# A nanobody against a winged helix-turn-helix domain

## The starting interface

The starting design was a 113-residue nanobody (VHH) lying across a loop and nearby helices of its target, a winged helix-turn-helix domain-containing protein from the Terrabacteria group.

Target sequence: MLTVGDLTLDPATRAVARGGEPIALRPKEHALLELFMRRPGEVLERAEILDKVWDLHFDGMSNVVDSHVKSLRSKIGKDKIETVWRVGYRLLP

Starting nanobody sequence: DVQLQASGGGSVQAGGSLRLSCVASQNIFPIMVSGWYRQVPGSQRERVALIDDDRISYAGSVEGRFTISRDNAKNSIYLQMNNLKPEDSAVYYCRAVSDYDYWGQGTQVTVSS

In silico complex, binder last:
Amino acid sequence: MLTVGDLTLDPATRAVARGGEPIALRPKEHALLELFMRRPGEVLERAEILDKVWDLHFDGMSNVVDSHVKSLRSKIGKDKIETVWRVGYRLLP
Amino acid sequence: DVQLQASGGGSVQAGGSLRLSCVASQNIFPIMVSGWYRQVPGSQRERVALIDDDRISYAGSVEGRFTISRDNAKNSIYLQMNNLKPEDSAVYYCRAVSDYDYWGQGTQVTVSS
Repeated sequence: MLTVGDLTLDPATRAVARGGEPIALRPKEHALLELFMRRPGEVLERAEILDKVWDLHFDGMSNVVDSHVKSLRSKIGKDKIETVWRVGYRLLP
Repeated sequence: DVQLQASGGGSVQAGGSLRLSCVASQNIFPIMVSGWYRQVPGSQRERVALIDDDRISYAGSVEGRFTISRDNAKNSIYLQMNNLKPEDSAVYYCRAVSDYDYWGQGTQVTVSS
């Protein structure tokens, strides 16, 4: 069971909740959130996110990371994930 | 569900050309990162070429010789392989990924010296 702020994620059941309310995530949204929740407060570079979640090497120029962060923000709260300009993203504790 | 069908492999002599095709059962390529990987038995799968919107990335070993393209009307991506070398011999797999991860069954490319 991972907990960061009011977010909870159970890797065994794949259940995700915010403040106790269940959140439905698509597979890569779930994988992305789990990556963030295992390293809260850490800046994750786009290339690392792309590699870890998508198994892709795209020289850091793929839009798939940015589009999934946008989708994830709409589901977990827009202030939960900070953009670190020219680097990547981090989940705020 | 979505299926990817790869074809166009075969045997050619070094310096030759082949064109691989990958057809999707649904119109997925416009919204997914897609491309080609290859694998030699006993080795890890290797990225060859990827396309995401207008962005294309090639492995250094194939840059300048291979060209990836996409035809959304035919639900297809292609890999034009020119100036083939024996080290290009492998099973080539197409892939499409976004929220879901789809792989084709592969097509064998064999390049003789």

Residues are numbered sequentially along each chain, not by an antibody scheme. Every structure here, and every gain, loss or lack of change in binding, was computed rather than measured.

The nanobody's CDR2 gathered around the target loop running from D55 to S62. Binder L50, D52, R55 and S57 all touched target F58, while V33 of CDR1 rested on target L56 and V64. In CDR3, binder R95 and S98 hydrogen-bonded with target W54, and D99 and Y100 reached a polar patch around target R26, P27 and H68.

Each variant was built on the working design, the best so far, and compared with it. All substitutions were in the binder.

## CDR3 and the flanks of the target loop

D99L/Y100V was predicted to bind far more weakly than the starting design, and no reliable complex emerged. Binder D99 had formed a salt bridge with target R26 and a hydrogen bond with H68, while Y100 lay against target P27. Leucine can make neither polar interaction and valine offers less surface than tyrosine, so either could have contributed.

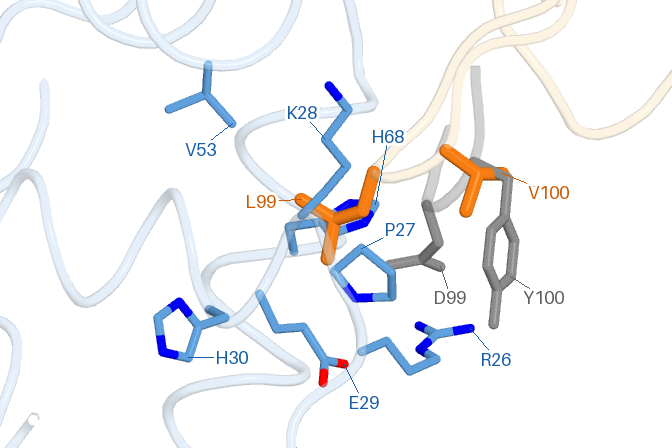
D99L/Y100V is overlaid on the earlier pose near target R26, P27 and H68, with old side chains gray, new ones orange and target residues blue. Each close-up shows one of several predicted models, with close polar atoms joined by dashes; the text counts only contacts that most of the models share.

With V33I/D99S, predicted affinity rose, and this variant became the working design. Binder I33 kept valine's contacts with target L56 and V64 and also reached F58. S99 gave up the salt bridge but hydrogen-bonded to target R26 and H68, and its backbone paired with that of target K28. It also removed a negative charge from beside target E29, which may have relieved repulsion. This comparison alone could not divide the credit.

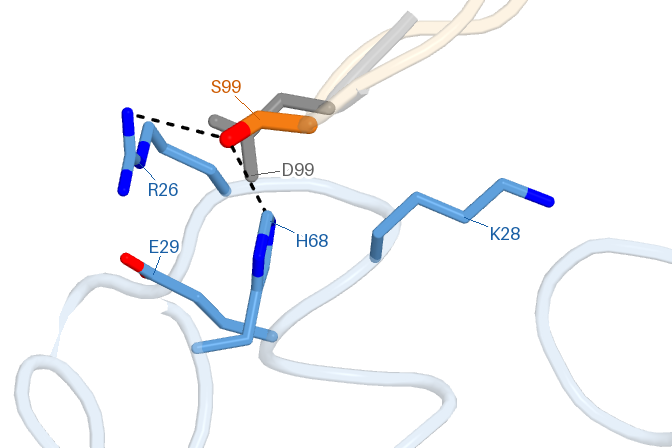
D99S is shown among target R26, K28, E29 and H68.

R55Y was a much poorer predicted binder and could not be placed with confidence. Binder R55 had lain against target F58 while hydrogen-bonding to the backbone of D59 and M61. Arginine combines a long, flexible stem with a tip suited to backbone carbonyls, a combination that tyrosine probably could not reproduce.

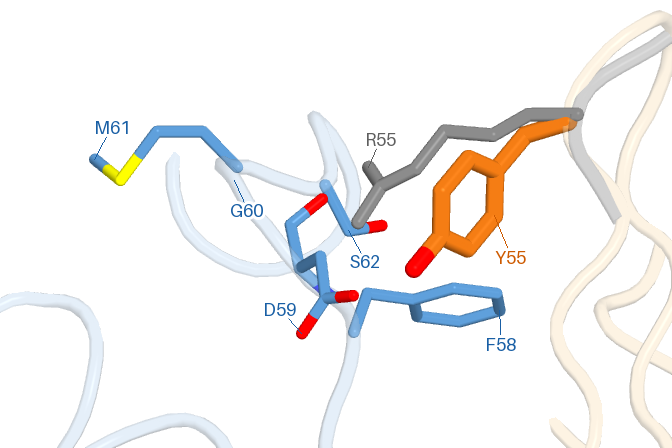
R55Y is overlaid on the earlier pose beside target F58, D59 and M61.

L50F/S57F was predicted to strengthen binding, and both substitutions were carried forward. Binder F50 covered target L56 and F58, as leucine had, and F57 added target H57 to serine's contact with F58. Framework R47 also gained a hydrogen bond to the backbone of target D55. More nonpolar surface against the loop was a plausible cause, though the share of each ring was unknown.

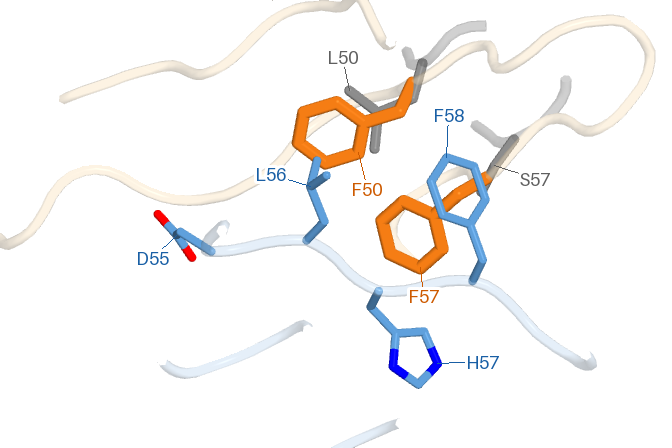
L50F/S57F is shown against target L56, H57 and F58.

Computed binding went down sharply with F50Y/R95Q. Binder Y50 still touched target L56 and F58, but Q95 made no lasting contact, whereas R95 had hydrogen-bonded to the backbone of target W54 despite the nearby positive charge of K28. Binder D52 gained a hydrogen bond to target S62. However, binder I33 lost target F58, Y37 lost its hydrogen bond to the D55 backbone, and R47 lost its salt bridge with D51, suggesting a disturbance beyond the substituted sites.

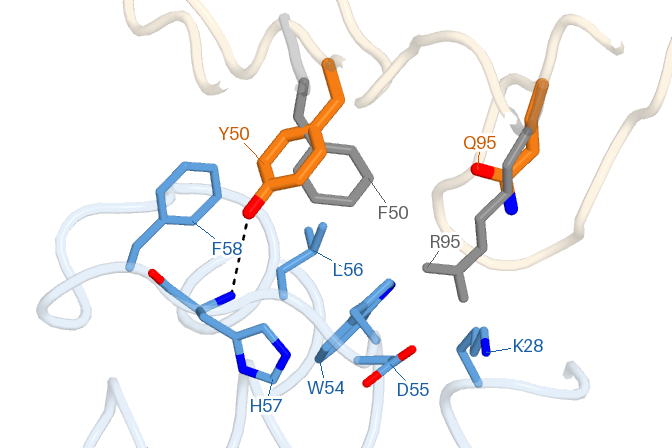
F50Y/R95Q is shown with target K28, W54, L56 and F58.

## Around target F58, P27 and K28

I33L/D52I was predicted to weaken binding greatly, leaving the pose uncertain. Binder I33 had fitted against target L56, F58 and V64, and D52 had bordered F58. Leucine branches differently from isoleucine, and isoleucine at 52 removed a polar group near target S62. Either change might have spoiled the fit.

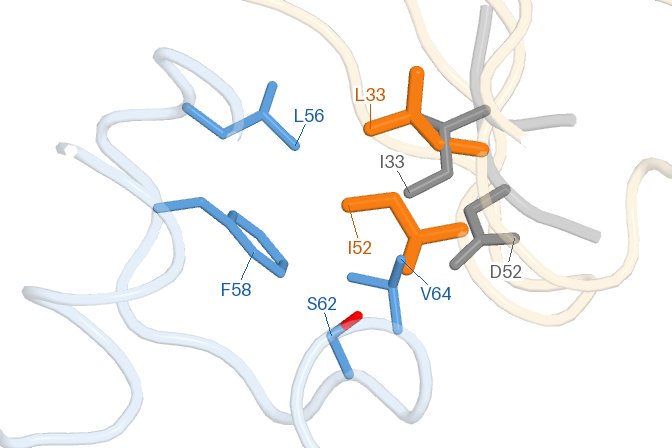
I33L/D52I is shown near target L56, F58, S62 and V64.

Predicted affinity fell steeply for I56L/Y100A, which yielded no dependable model of the complex. Binder I56 had only grazed target F58, whereas Y100 had rested on target R26 and P27. Losing that ring was the more obvious explanation, but an effect of L56 on the shape of the binder's CDR2 could not be excluded.

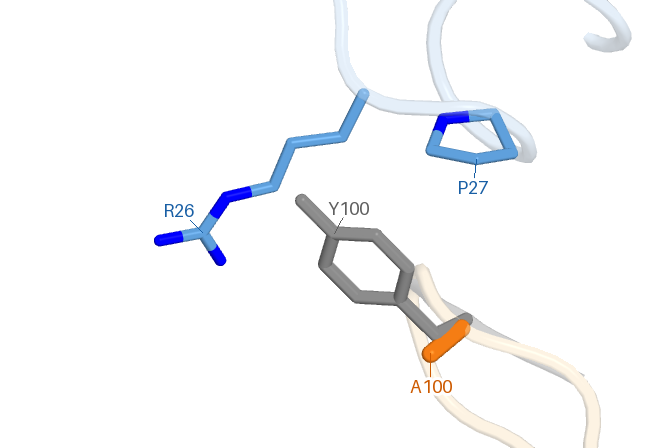
Y100A is overlaid on the earlier pose next to target R26 and P27.

F50W/D52N was predicted to bind much more weakly. Where binder F50 had covered target L56 and F58, W50 merely brushed H57. N52 exchanged aspartate's contact with target F58 for a hydrogen bond to S62. Binder I33 also lost F58, although R55 gained contact with target M61. Tryptophan may have been too bulky to settle onto the loop, but it was not tested alone.

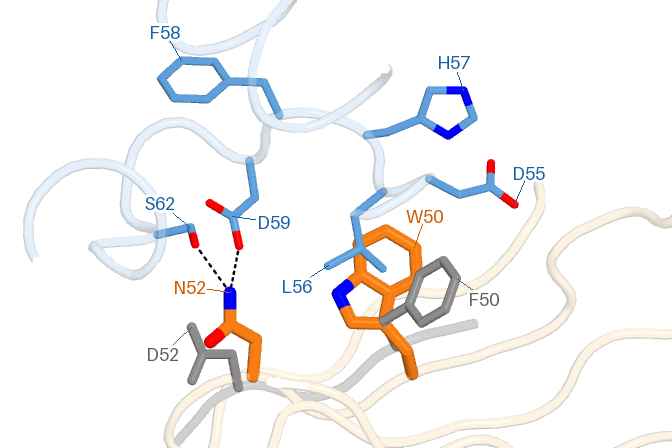
F50W/D52N is shown along target L56, H57, F58 and S62.

F50I/D101P was likewise a far poorer predicted binder, with no trustworthy pose. It removed both the binder's ring over target L56 and F58 and the salt bridge from binder D101 to target K28. Proline also restricts the backbone and could have reshaped CDR3, so the loss had several possible sources.

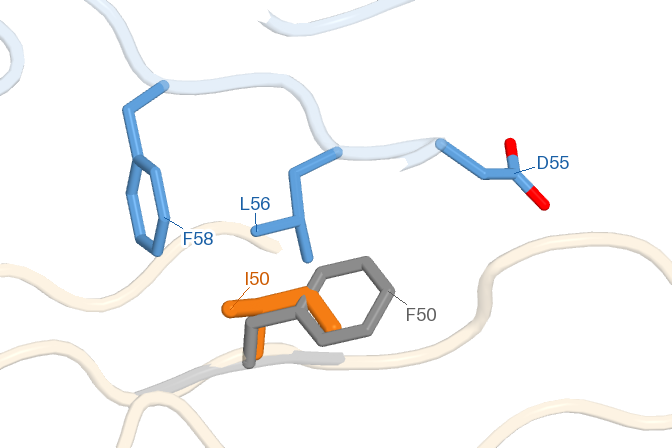
F50I is overlaid on the earlier pose beside target D55, L56 and F58.

## Target H57 and the patch around R26

F57S/S99D, which restored two starting residues, sent computed binding far down. Binder S57 still touched target F58 but replaced ring contact with H57 by a hydrogen bond to its backbone. D99 regained the salt bridge to target R26 and kept the bond to H68, yet lost the backbone pairing with K28. Binder Y100 slipped off R26, and R47 lost its bond to the target D55 backbone, although R47 and Y37 now leaned on that residue.

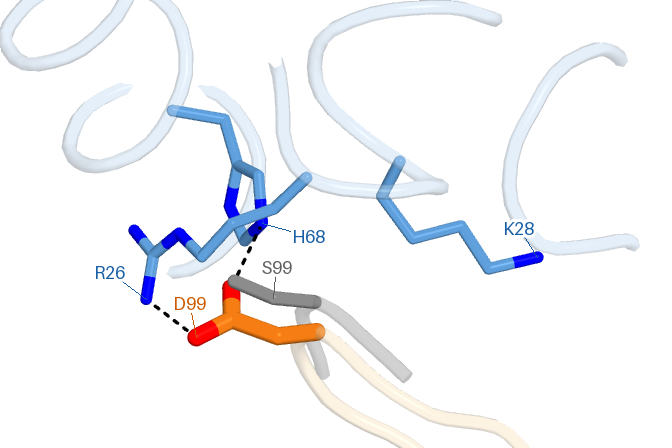
S99D, from the F57S/S99D variant, is shown with target R26, K28 and H68.

F57A/S99D was also predicted to weaken binding markedly. Binder A57 touched target F58 but not H57, and Y100 again lost target R26, while binder R47 and R55 picked up contacts with target D55 and M61, respectively. This time D99 made its salt bridge while preserving the bonds to target K28 and H68, so a broken K28 pairing could not explain both results.

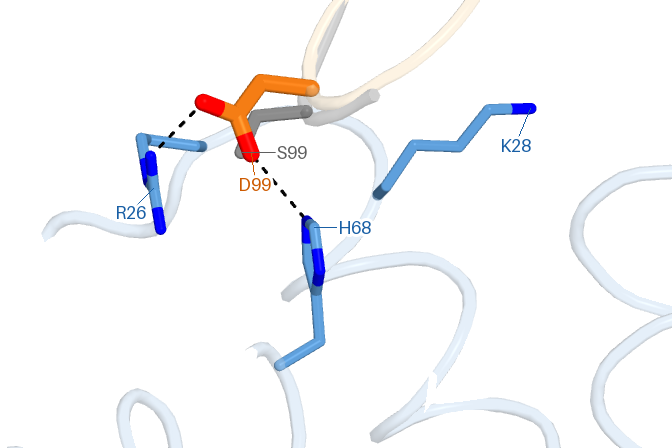
S99D, from the F57A/S99D variant, is shown with target R26, K28 and H68.

For S98L/S99E, predicted affinity fell. Binder L98 kept its backbone bond to target W54 and added contact with V64, and R95 gained a bond to the target D55 backbone. The longer E99 spread over target R26, P27 and K28, forming a salt bridge with R26 and hydrogen bonds to H68 and the K28 backbone. Meanwhile, binder Y100 no longer packed on R26, nor D101 on K28. Glutamate may have won its contacts at its neighbors' expense.

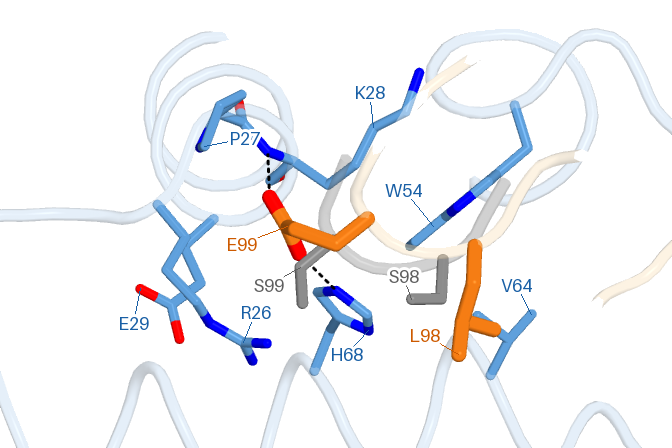
S98L/S99E is shown with target R26, K28, W54, V64 and H68.

S99Y was predicted to bind far more weakly, and its placement was unresolved. Binder S99 had tucked against target R26 while bonding to H68 and the K28 backbone. Tyrosine also carries a hydroxyl, but on a large ring that probably could not occupy the same space.

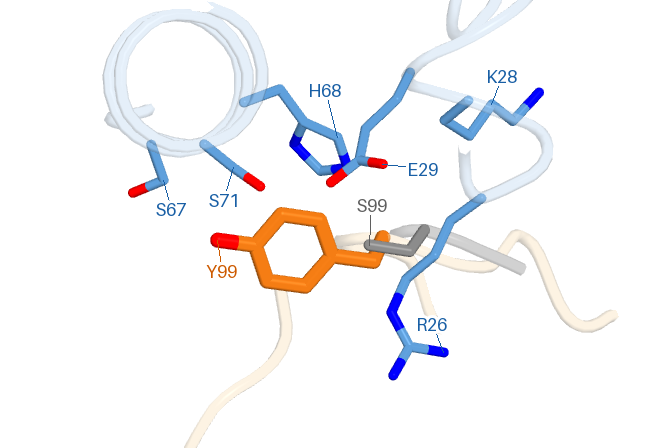
S99Y is shown near target R26, K28, E29 and H68.

S99D alone was a poorer predicted binder. Aspartate formed the salt bridge with target R26 and touched H68, but lost serine's hydrogen bonds to H68 and the K28 backbone. An exposed salt bridge often repays little of the cost of stripping water from its charges, which may be why the neutral residue did better. The larger losses with F57S/S99D and F57A/S99D suggested that those small residues at 57 had added a penalty.

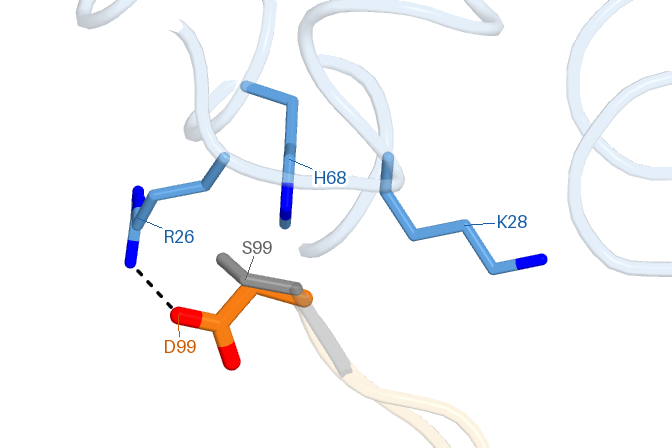
S99D is shown on its own beside target R26, K28 and H68.

## The loop contacts and the tip of CDR3

F57T left predicted affinity about the same, and the working design kept F57. Binder T57 touched target F58 but not H57, and binder R47 lost its hydrogen bond to the target D55 backbone. Those lost contacts therefore seemed dispensable. Threonine's branched side chain may have covered F58 well enough without a ring.

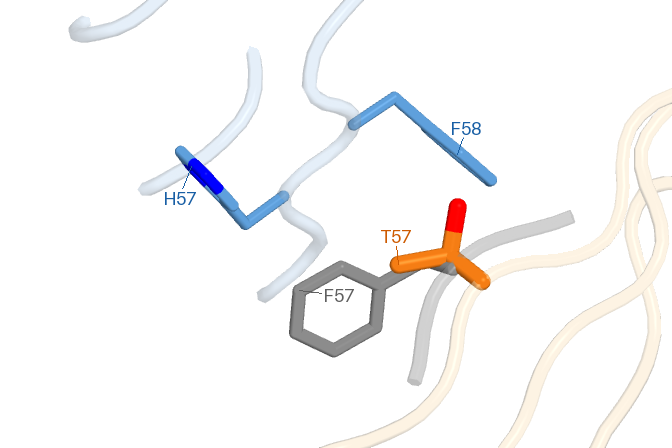
F57T is shown next to target H57 and F58.

With F50W/S99G, computed binding dropped a long way, and no convincing arrangement of the chains was found. Tryptophan again replaced the binder ring that had fitted target L56 and F58. Glycine removed the hydroxyl that bonded to target H68 and may have loosened CDR3. The two effects could not be separated.

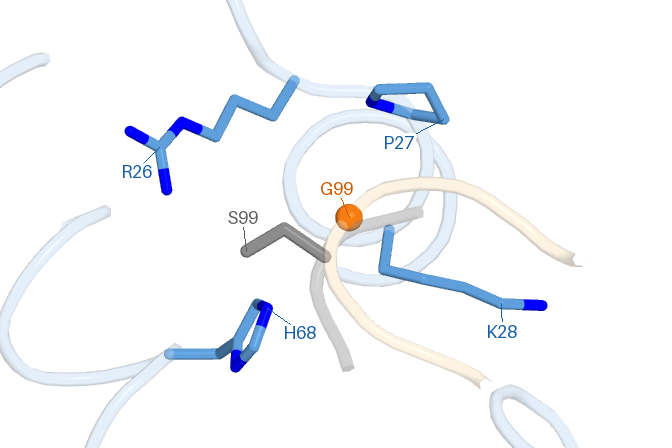
S99G is overlaid on the earlier pose near target R26, K28 and H68.

F50Y alone was predicted to bind more tightly and became the working design. Binder Y50 retained phenylalanine's contacts with target L56 and F58, and it now touched H57 and hydrogen-bonded to its backbone. This added polar anchor apparently outweighed the loss of contact between binder I33 and target F58. The result also pointed to R95Q as the damaging substitution in F50Y/R95Q.

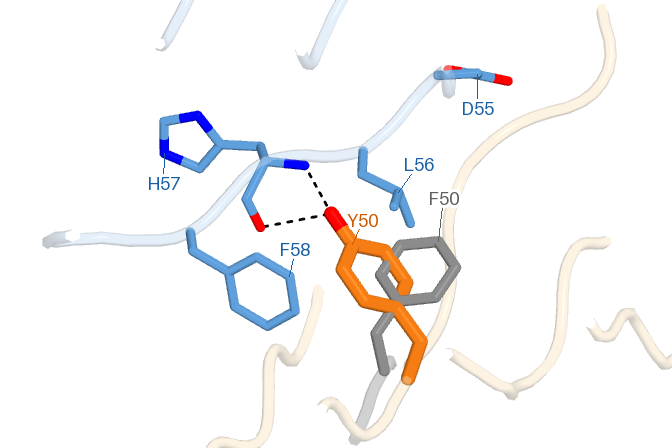
F50Y is shown against target D55, L56, H57 and F58.

S98W/S99D made little difference to computed binding and was not adopted. Binder W98 preserved the backbone bond to target W54 and laid its ring across N63, V64 and H68. D99 formed the salt bridge with target R26 and kept the K28 backbone pairing, but lost serine's hydrogen bond to H68.

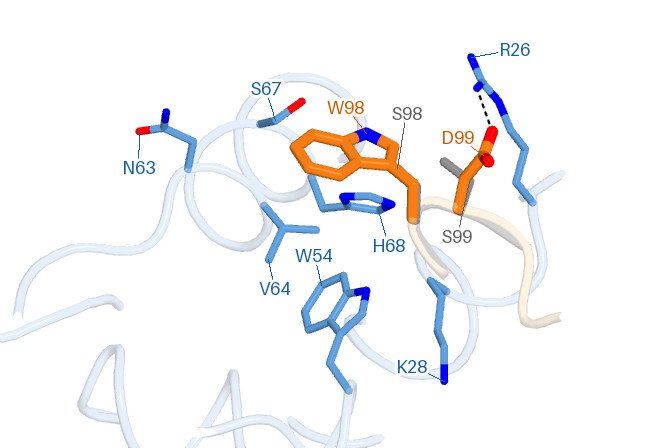
S98W/S99D is shown with target R26, W54, N63, V64 and H68.

S99D by itself, now alongside Y50, was predicted to weaken binding severely. Aspartate paired with target R26 and kept the H68 hydrogen bond but lost the backbone pairing with K28, changes that did not readily explain so large a drop. Since the preceding variant differed only by S98W, the tryptophan appeared to have offset the cost of aspartate, perhaps through its added packing.

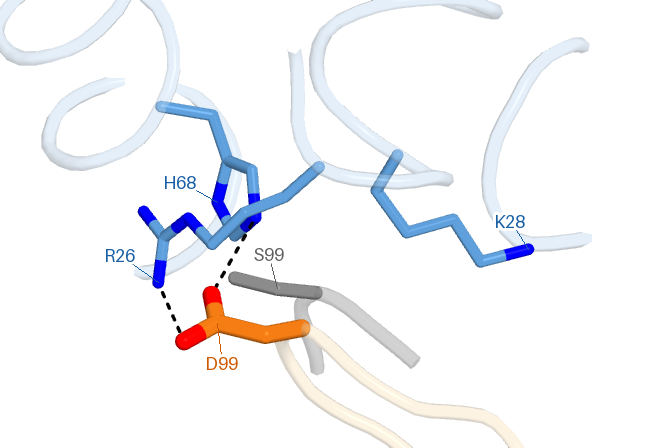
S99D is shown beside target R26, K28 and H68.

## The resulting complex

The best design was V33I/L50Y/S57F/D99S. It was predicted to bind far more tightly than the starting nanobody, and its interface was modelled with confidence.

Final nanobody sequence: DVQLQASGGGSVQAGGSLRLSCVASQNIFPIMISGWYRQVPGSQRERVAYIDDDRIFYAGSVEGRFTISRDNAKNSIYLQMNNLKPEDSAVYYCRAVSSYDYWGQGTQVTVSS

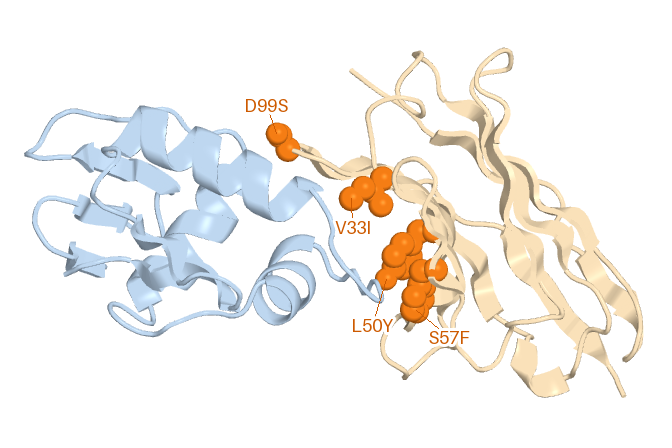
The whole final complex is shown with the target pale blue, the binder pale orange and the side chains that differ from the start as orange spheres.

## What the target wants from a binder

At the target's L56–F58 loop, the predictions favored nonpolar cover combined with hydrogen bonds to the backbone. Tyrosine at binder position 50 supplied both, supported by I33 against target L56 and V64. Binder R55, which lay on target F58 and bonded to the M61 backbone, was strongly preferred to tyrosine, and position 57 accepted phenylalanine or threonine. At the start of the loop, binder R95 was favored over glutamine for reaching the target W54 backbone, while framework Y37 and R47 held target D55, with R47 also pairing with D51.

At the patch formed by target R26, K28 and H68, the predictions favored a small, neutral hydrogen-bonding residue, serine, at binder position 99. Tyrosine there was costly, and so was aspartate despite its salt bridge, unless W98 accompanied it. Binder Y100 on target R26 and P27, and D101 against K28, appeared worth keeping, although neither was changed alone.

More tentatively, because they were tested only in pairs, the predictions argued against tryptophan or isoleucine at binder position 50, replacing D52, leucine at 33, serine or alanine at 57, and leucine, glutamate or glycine at 99.